# Side-chain requirements for a minibinder against an Idiomarina GreA/GreB factor

The site on this target, a GreA/GreB family elongation factor from Idiomarina, posed a mixed chemical problem. Acidic residues and exposed backbone groups offered partners for charges and hydrogen bonds, while the neighboring aliphatic and aromatic side chains presented a nonpolar surface. A 76-residue helical minibinder had to accommodate both.

Target sequence: MDPIELSLLLERLEFSQKSSSRLLGRVTVGSSVTIKNRATREKVTVTLVPPELADPEEKVISFISPLGSALLGLKLGDVAVTEFGRRTDKWDVISVNQKK

Starting binder sequence: MSKEEIKELIKIVEKQIKIKERYLNFFEEAEKGSEEAYEKARFFYVFGSGLNKKEAKKALKELKEELKKLKEEANN

Structure prediction before any mutation:
Amino acid sequence: MDPIELSLLLERLEFSQKSSSRLLGRVTVGSSVTIKNRATREKVTVTLVPPELADPEEKVISFISPLGSALLGLKLGDVAVTEFGRRTDKWDVISVNQKK
Amino acid sequence: MSKEEIKELIKIVEKQIKIKERYLNFFEEAEKGSEEAYEKARFFYVFGSGLNKKEAKKALKELKEELKKLKEEANN
């Protein structure tokens, strides 16, 4: 991730943690988020962590990952969008469990 | 930084190296036409690094350099 993208992501993280909307169940670092892929109907629960703790196979994802960064600040019913090559996936947020 | 803290950082960096090595292997196999490897590369990209092959190789090199420095610091 280039420095500009990282800086913008850190600002989003900082804002999401200061926003009163955190009291309304928005995704932040430490959240466990259940999402559903619109195309495949695949349902998965992931936990957002700092990059050094990430382990995708354990469903522990970094807040700087494409999916993690797309989830920051979202709430129930929102849609996260990720891209890989020409493939775009839309993930519906089904639940958000706060840890902090 | 204590030696115990340095040893903990070494474990963290070693784990991240293994994750990126696995990602690069799937990416390379996907380039050879394996659809199973393509789906795994997509998984590690989207749920993980978000780096293309070149970027992931650079990140892996940097992690290995950091590991070397941490191991040298642990021996001082």

All structures and effects on binding reported here were computed rather than measured.

In the starting model, binder helix 1 lay along the target's acidic stretch from E52 to E57. Helix 2 reached target P56, P66, F84 and a hydrophobic group that included I61, L67 and W91. In each round, a script made substitutions in the baseline, the best binder up to that point, and the variant was compared with it.

## Round 1. F43V

The F43V variant was predicted to bind more weakly than the baseline and was dropped. Binder F43, in helix 2, had packed against target P56 and E57, whereas valine only grazed P56. A short, branched side chain probably could not replace the broad face that an aromatic ring offers to proline.

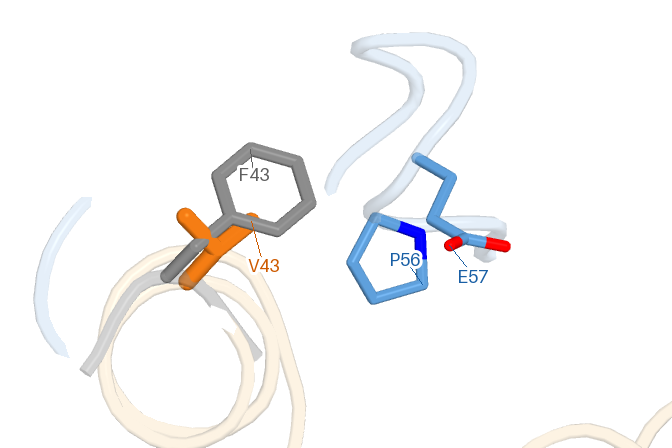
F43V near target P56 and E57, with the old side chain in gray, the new one in orange and target residues in blue. Throughout, dashed lines are the polar contacts of just the one model drawn; only those that persist from model to model count as bonds in the text.

## Round 2. A37G + A56L

For A37G + A56L, predicted binding favored the variant, which became the baseline. Neither binder position, 37 in helix 2 or 56 in helix 3, contacted the target steadily before or after, and binder I19 lost its packing on target P56. The contacts did not explain the gain, and neither substitution could be credited alone.

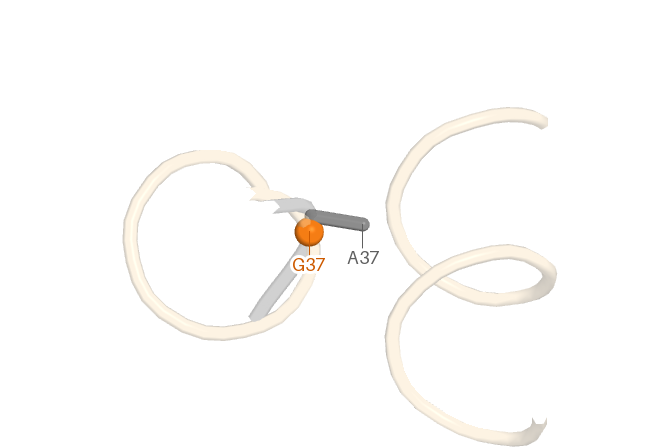
A37G, with no target residue close enough to be drawn.

## Round 3. R42D + G48I

Variant R42D + G48I behaved in the model as a severely compromised binder and was rejected. No reliable bound arrangement emerged. In helix 2, binder R42 had packed on target F84 and R87 and paired with D89, while binder G48 had lightly touched P56, S65 and P66. Aspartate might have repelled D89, or isoleucine might have crowded the surface.

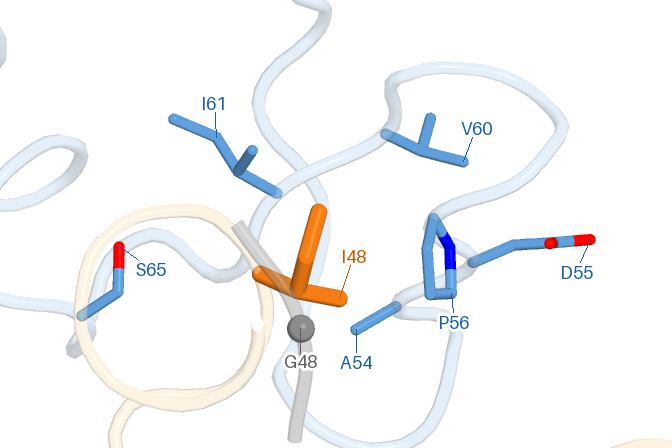
G48I beside target A54, D55, P56, V60, I61 and S65.

## Round 4. I19H + F43M

With I19H + F43M, predicted binding was far poorer, and the baseline stood. Binder I19, in helix 1, had packed on target D55, and binder F43 on P56 and E57, but neither replacement held a steady contact. Binder I12 and K15 also lost their partners, target E52 and D55, suggesting that helix 1 had loosened.

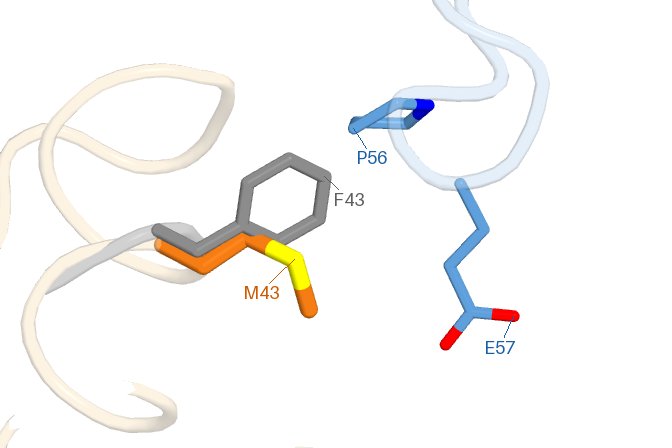
F43M near target P56 and E57.

## Round 5. F27Y

Adding F27Y made little difference to expected binding, so it was not retained. Binder F27, in helix 1, packed on target F84 in this baseline, and tyrosine only brushed it. That ring contact apparently contributed little.

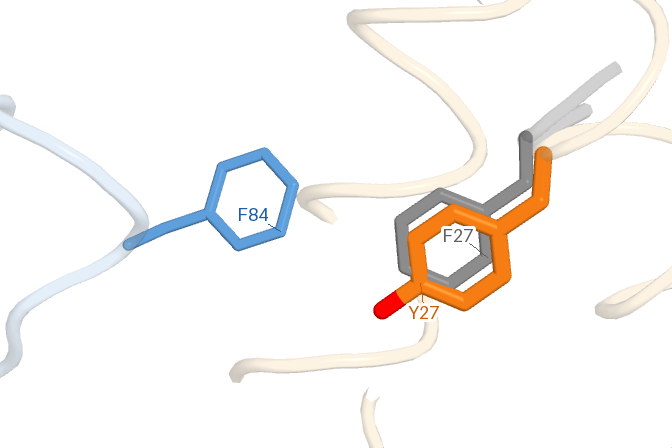
F27Y near target F84.

## Round 6. F27I

With F27I, binding was expected to increase, and the substitution joined the baseline. Isoleucine gave up steady contact with target F84, and binder F44 stopped packing on target P56. These losses did not account for the improvement, although isoleucine may have fitted better within the binder itself.

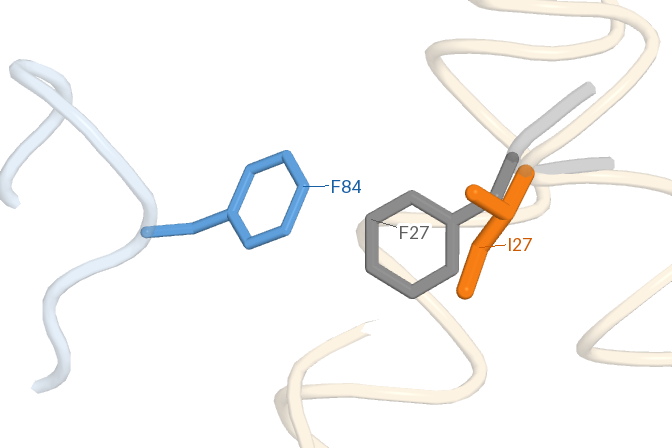
F27I with target F84.

## Round 7. A74E

The computed binding of A74E was on par with that of the baseline, which was kept. This position, near the end of binder helix 3, had no steady target contact as either residue. The added charge was presumably too remote to matter.

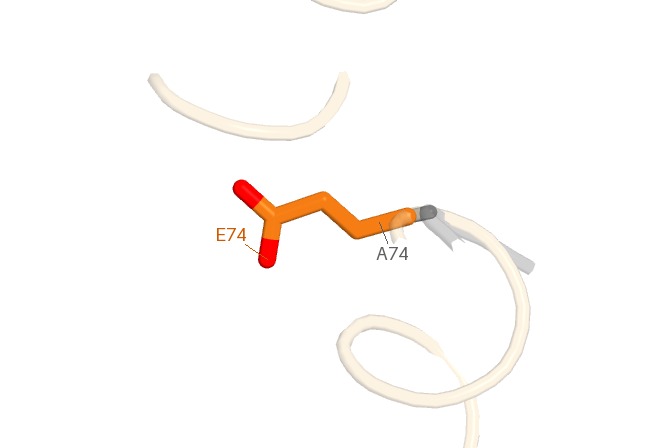
A74E, with no target residue within drawing range.

## Round 8. K15A + G48Q

For K15A + G48Q, predicted binding heavily favored the baseline. The discarded variant could not be placed on the target with confidence. Alanine removed the helix 1 lysine that had packed on target D55 and formed a salt bridge with it. Glutamine added bulk where binder G48 had skimmed target P56, S65 and P66. Either could have been responsible.

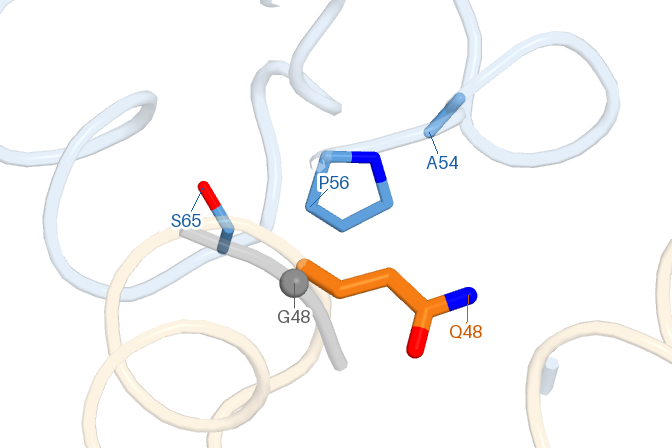
G48Q beside target A54, P56 and S65.

## Round 9. Q16F + Y45L

Variant Q16F + Y45L was modelled as a much weaker binder and was set aside. Its position on the target was uncertain. Binder Q16, in helix 1, had hydrogen-bonded to the backbone of target E52 and A54, which a phenylalanine side chain cannot do. Leucine also removed the helix 2 ring that had packed on target P66 and F84, so the two effects could not be separated.

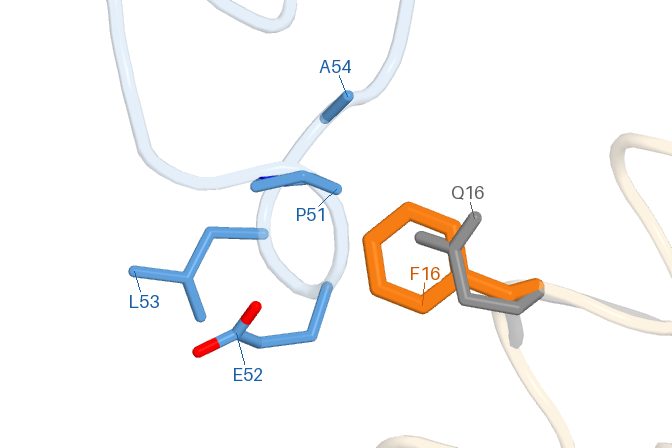
Q16F, laid onto the earlier design's pose, with target P51, E52, L53 and A54.

## Round 10. S49H

With S49H, the binder was predicted to bind far less avidly, and serine was kept. Binder S49, in helix 2, had only grazed target P66. Histidine came near target P51, A54, S62, S65 and P66 but engaged none firmly, suggesting that the ring took up space without finding a complementary surface.

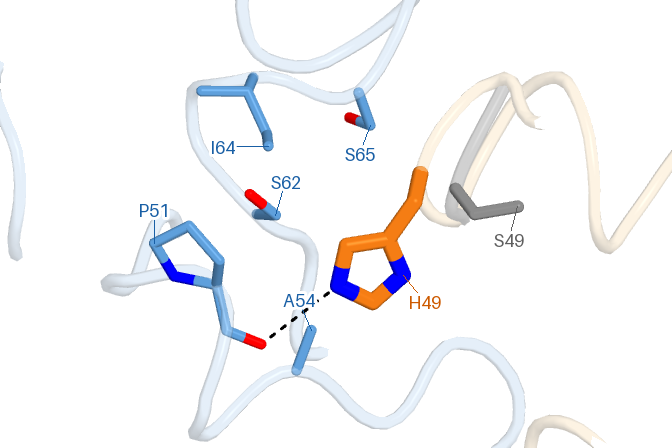
S49H among target P51, A54, S62, I64 and S65.

## Round 11. Q16V + I19N

Adding Q16V + I19N was expected to make binding much weaker, and the pair was rejected. Valine lost the hydrogen bonds from binder Q16 to the backbone of target E52 and A54, and asparagine lost the packing of binder I19 on D55. Binder K15 also ceased packing on D55. Exchanging polar and nonpolar character at these positions appeared to suit the acidic stretch poorly.

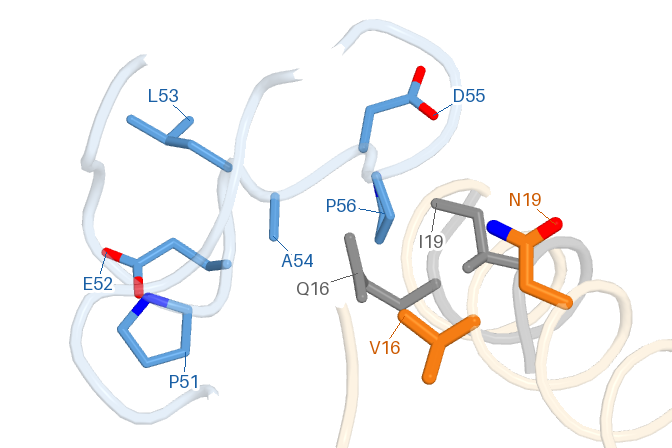
Q16V + I19N along target P51 to P56.

## Round 12. G48V

With G48V, computed binding fell sharply relative to the baseline, so glycine stayed. Valine packed on target P56 and formed a backbone hydrogen bond with S62, but the binder shifted. Binder Q16 and F44 gained packing, while binder K15 stopped packing on target D55, as did binder F43 and F44 on E57. This single substitution suggested that the close approach at position 48 left no room for a bulky side chain, consistent with rounds 3 and 8.

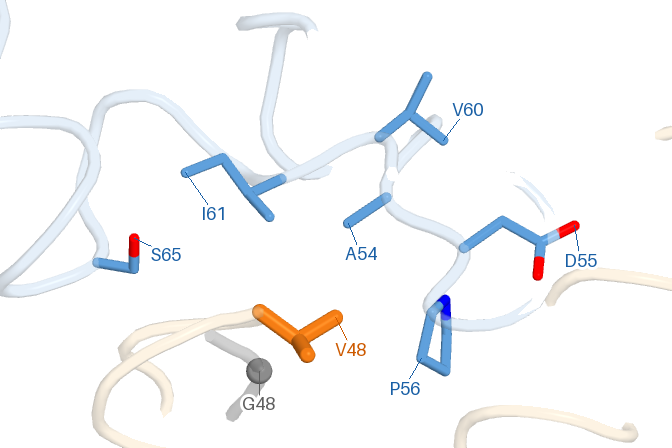
G48V beside target A54, D55, P56, V60, I61 and S65.

## Round 13. Q16Y

The predicted binding of Q16Y was far weaker than that of the baseline, and it was not carried forward. Tyrosine packed on target E52 and hydrogen-bonded to the backbone of P51 and E52, but the bond to A54 disappeared, as did the packing of binder I19 on target D55. Hydrogen-bonding ability alone therefore seemed insufficient, and glutamine's slender amide probably fitted this backbone better.

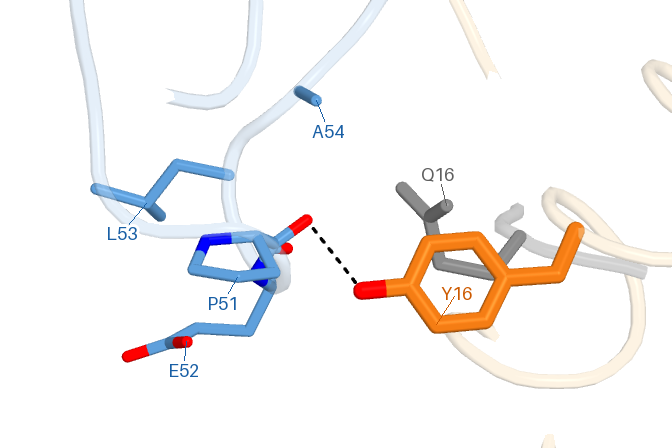
Q16Y near target P51, E52, L53 and A54.

## Round 14. I19K + E39P

For I19K + E39P, the modelled advantage lay strongly with the baseline, which remained in place. Despite its positive charge, lysine held no steady contact where binder I19 had packed on target D55. Proline ended the by then marginal contact of binder E39 with target R87 and may have distorted helix 2. Binder K15 also lost target D55, and binder Q16 its bond to E52.

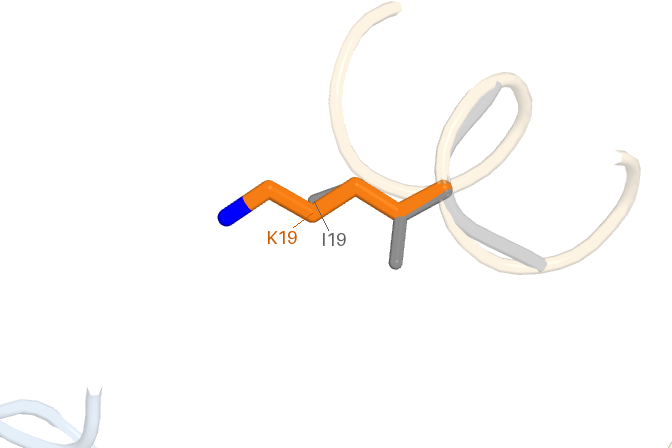
I19K, with the old binder laid onto the new pose and no target residue close enough to be drawn.

## Round 15. R42K

Variant R42K behaved computationally much like the baseline and was not adopted. In this baseline, binder R42 packed on target F84 and R87, close to the latter's like charge, and no longer paired with D89. Lysine kept the F84 packing, left R87 and formed a salt bridge with D89. Either long, basic side chain seemed adequate.

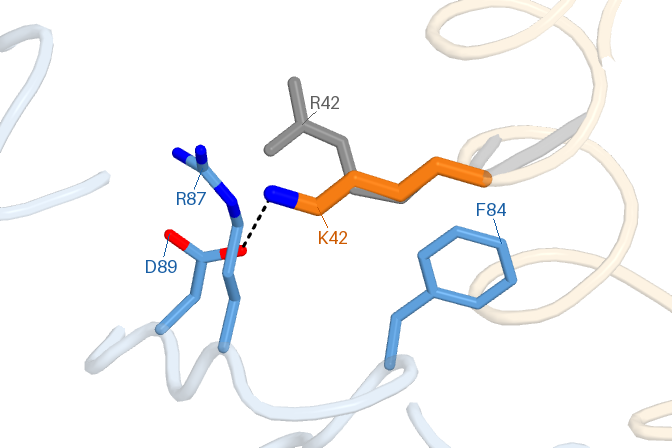
R42K near target F84, R87 and D89.

## Round 16. I12L

With I12L, the binder was predicted to bind about as before, and isoleucine was retained. Binder I12, in helix 1, had packed on target E52, whereas leucine packed on L53. This edge of the interface apparently accepted either aliphatic shape.

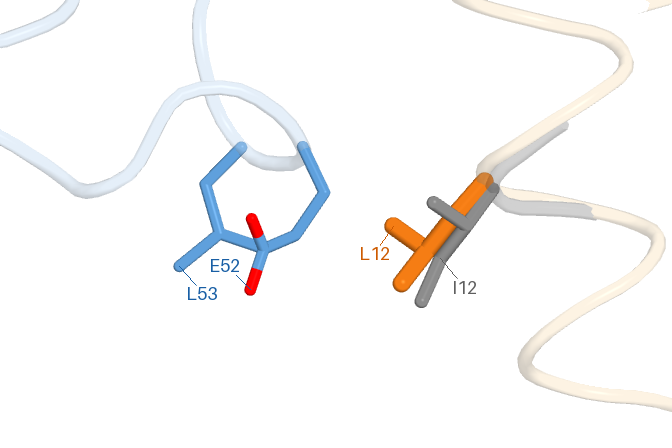
I12L near target E52 and L53.

## Round 17. R22V + F43H

Adding R22V + F43H weakened predicted binding, and the baseline was kept. Valine removed the salt bridge from binder helix 1 to target E57. Histidine still packed on target P56 and hydrogen-bonded to its backbone, but lost the E57 contact of binder F43. New packing by binder Q16, I19 and F44 evidently did not compensate for both substitutions disengaging from E57.

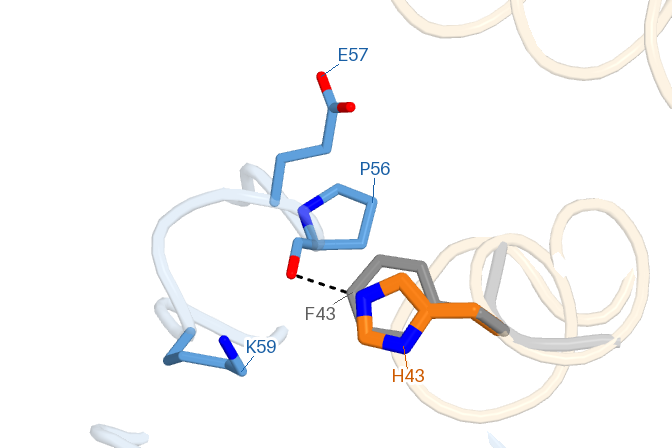
F43H near target P56, E57 and K59.

## Round 18. K15I + S49G

With K15I + S49G, binding was expected to decrease greatly, and the variant was dropped. Isoleucine lost both the salt bridge and the packing of binder K15 with target D55. Glycine, like serine, made only glancing contacts, now with target I64 and S65 as well as P66. The lost charge pair was a plausible cause, but added flexibility in helix 2 could have contributed.

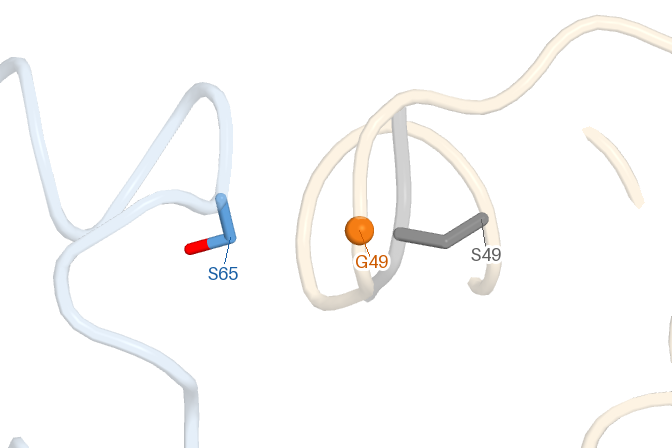
S49G near target S65.

## Round 19. Y38W + F47I

The Y38W + F47I variant had much weaker predicted binding than the baseline and was rejected. No dependable complex was obtained. In helix 2, binder Y38 had packed on target F84, and binder F47 had nestled among target V44, V46, I61, L67 and W91. Isoleucine may have underfilled that pocket, or tryptophan may have been too large beside F84.

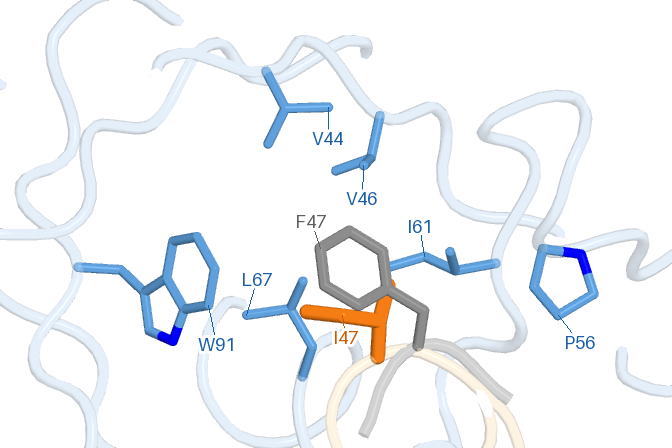
F47I, laid onto the earlier design's pose, with target V44, V46, P56, I61, L67 and W91.

## Final design and target preferences

The best design was the round 6 baseline, carrying F27I + A37G + A56L. Its modelled interface was confident, and its predicted binding was far better than that of the starting binder, although none of the new residues contacted the target steadily.

Final binder sequence: MSKEEIKELIKIVEKQIKIKERYLNFIEEAEKGSEEGYEKARFFYVFGSGLNKKELKKALKELKEELKKLKEEANN

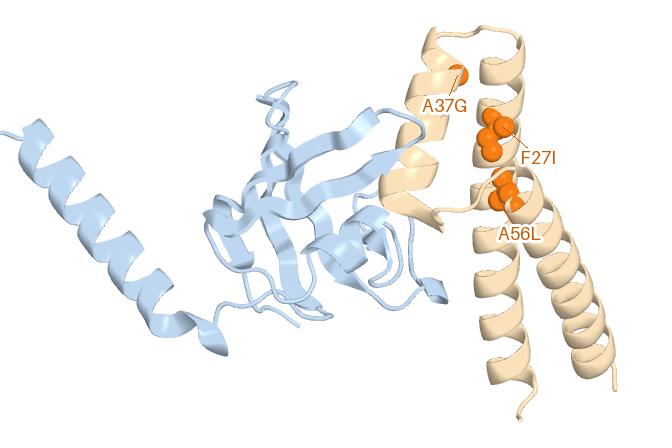
The final complex, with the target in pale blue, the binder in pale orange and side chains that differ from the start as orange spheres.

Along the target's acidic stretch, the predictions favored glutamine at binder position 16, for the backbone of E52 and A54, and phenylalanine at position 43, against P56 and E57. They were also consistent with keeping basic binder K15 and R22 opposite target D55 and E57, and nonpolar binder I19 against D55, although these were changed only in combination.

On the nonpolar surface, the favored models placed binder F47 in the hydrophobic pocket and binder Y38 and Y45 against target F84; none of these rings was tested alone. Binder F44 and V46, never varied, added packing on target E57 and a backbone hydrogen bond with L67, respectively. Binder position 12 tolerated isoleucine or leucine, and position 42 arginine or lysine.

The predictions most clearly disfavored added bulk at binder G48 and S49, tyrosine in place of Q16, and valine in place of F43. Overall, they favored small residues where the binder approached the target closely, and preserving the existing fit over adding contacts that displaced it.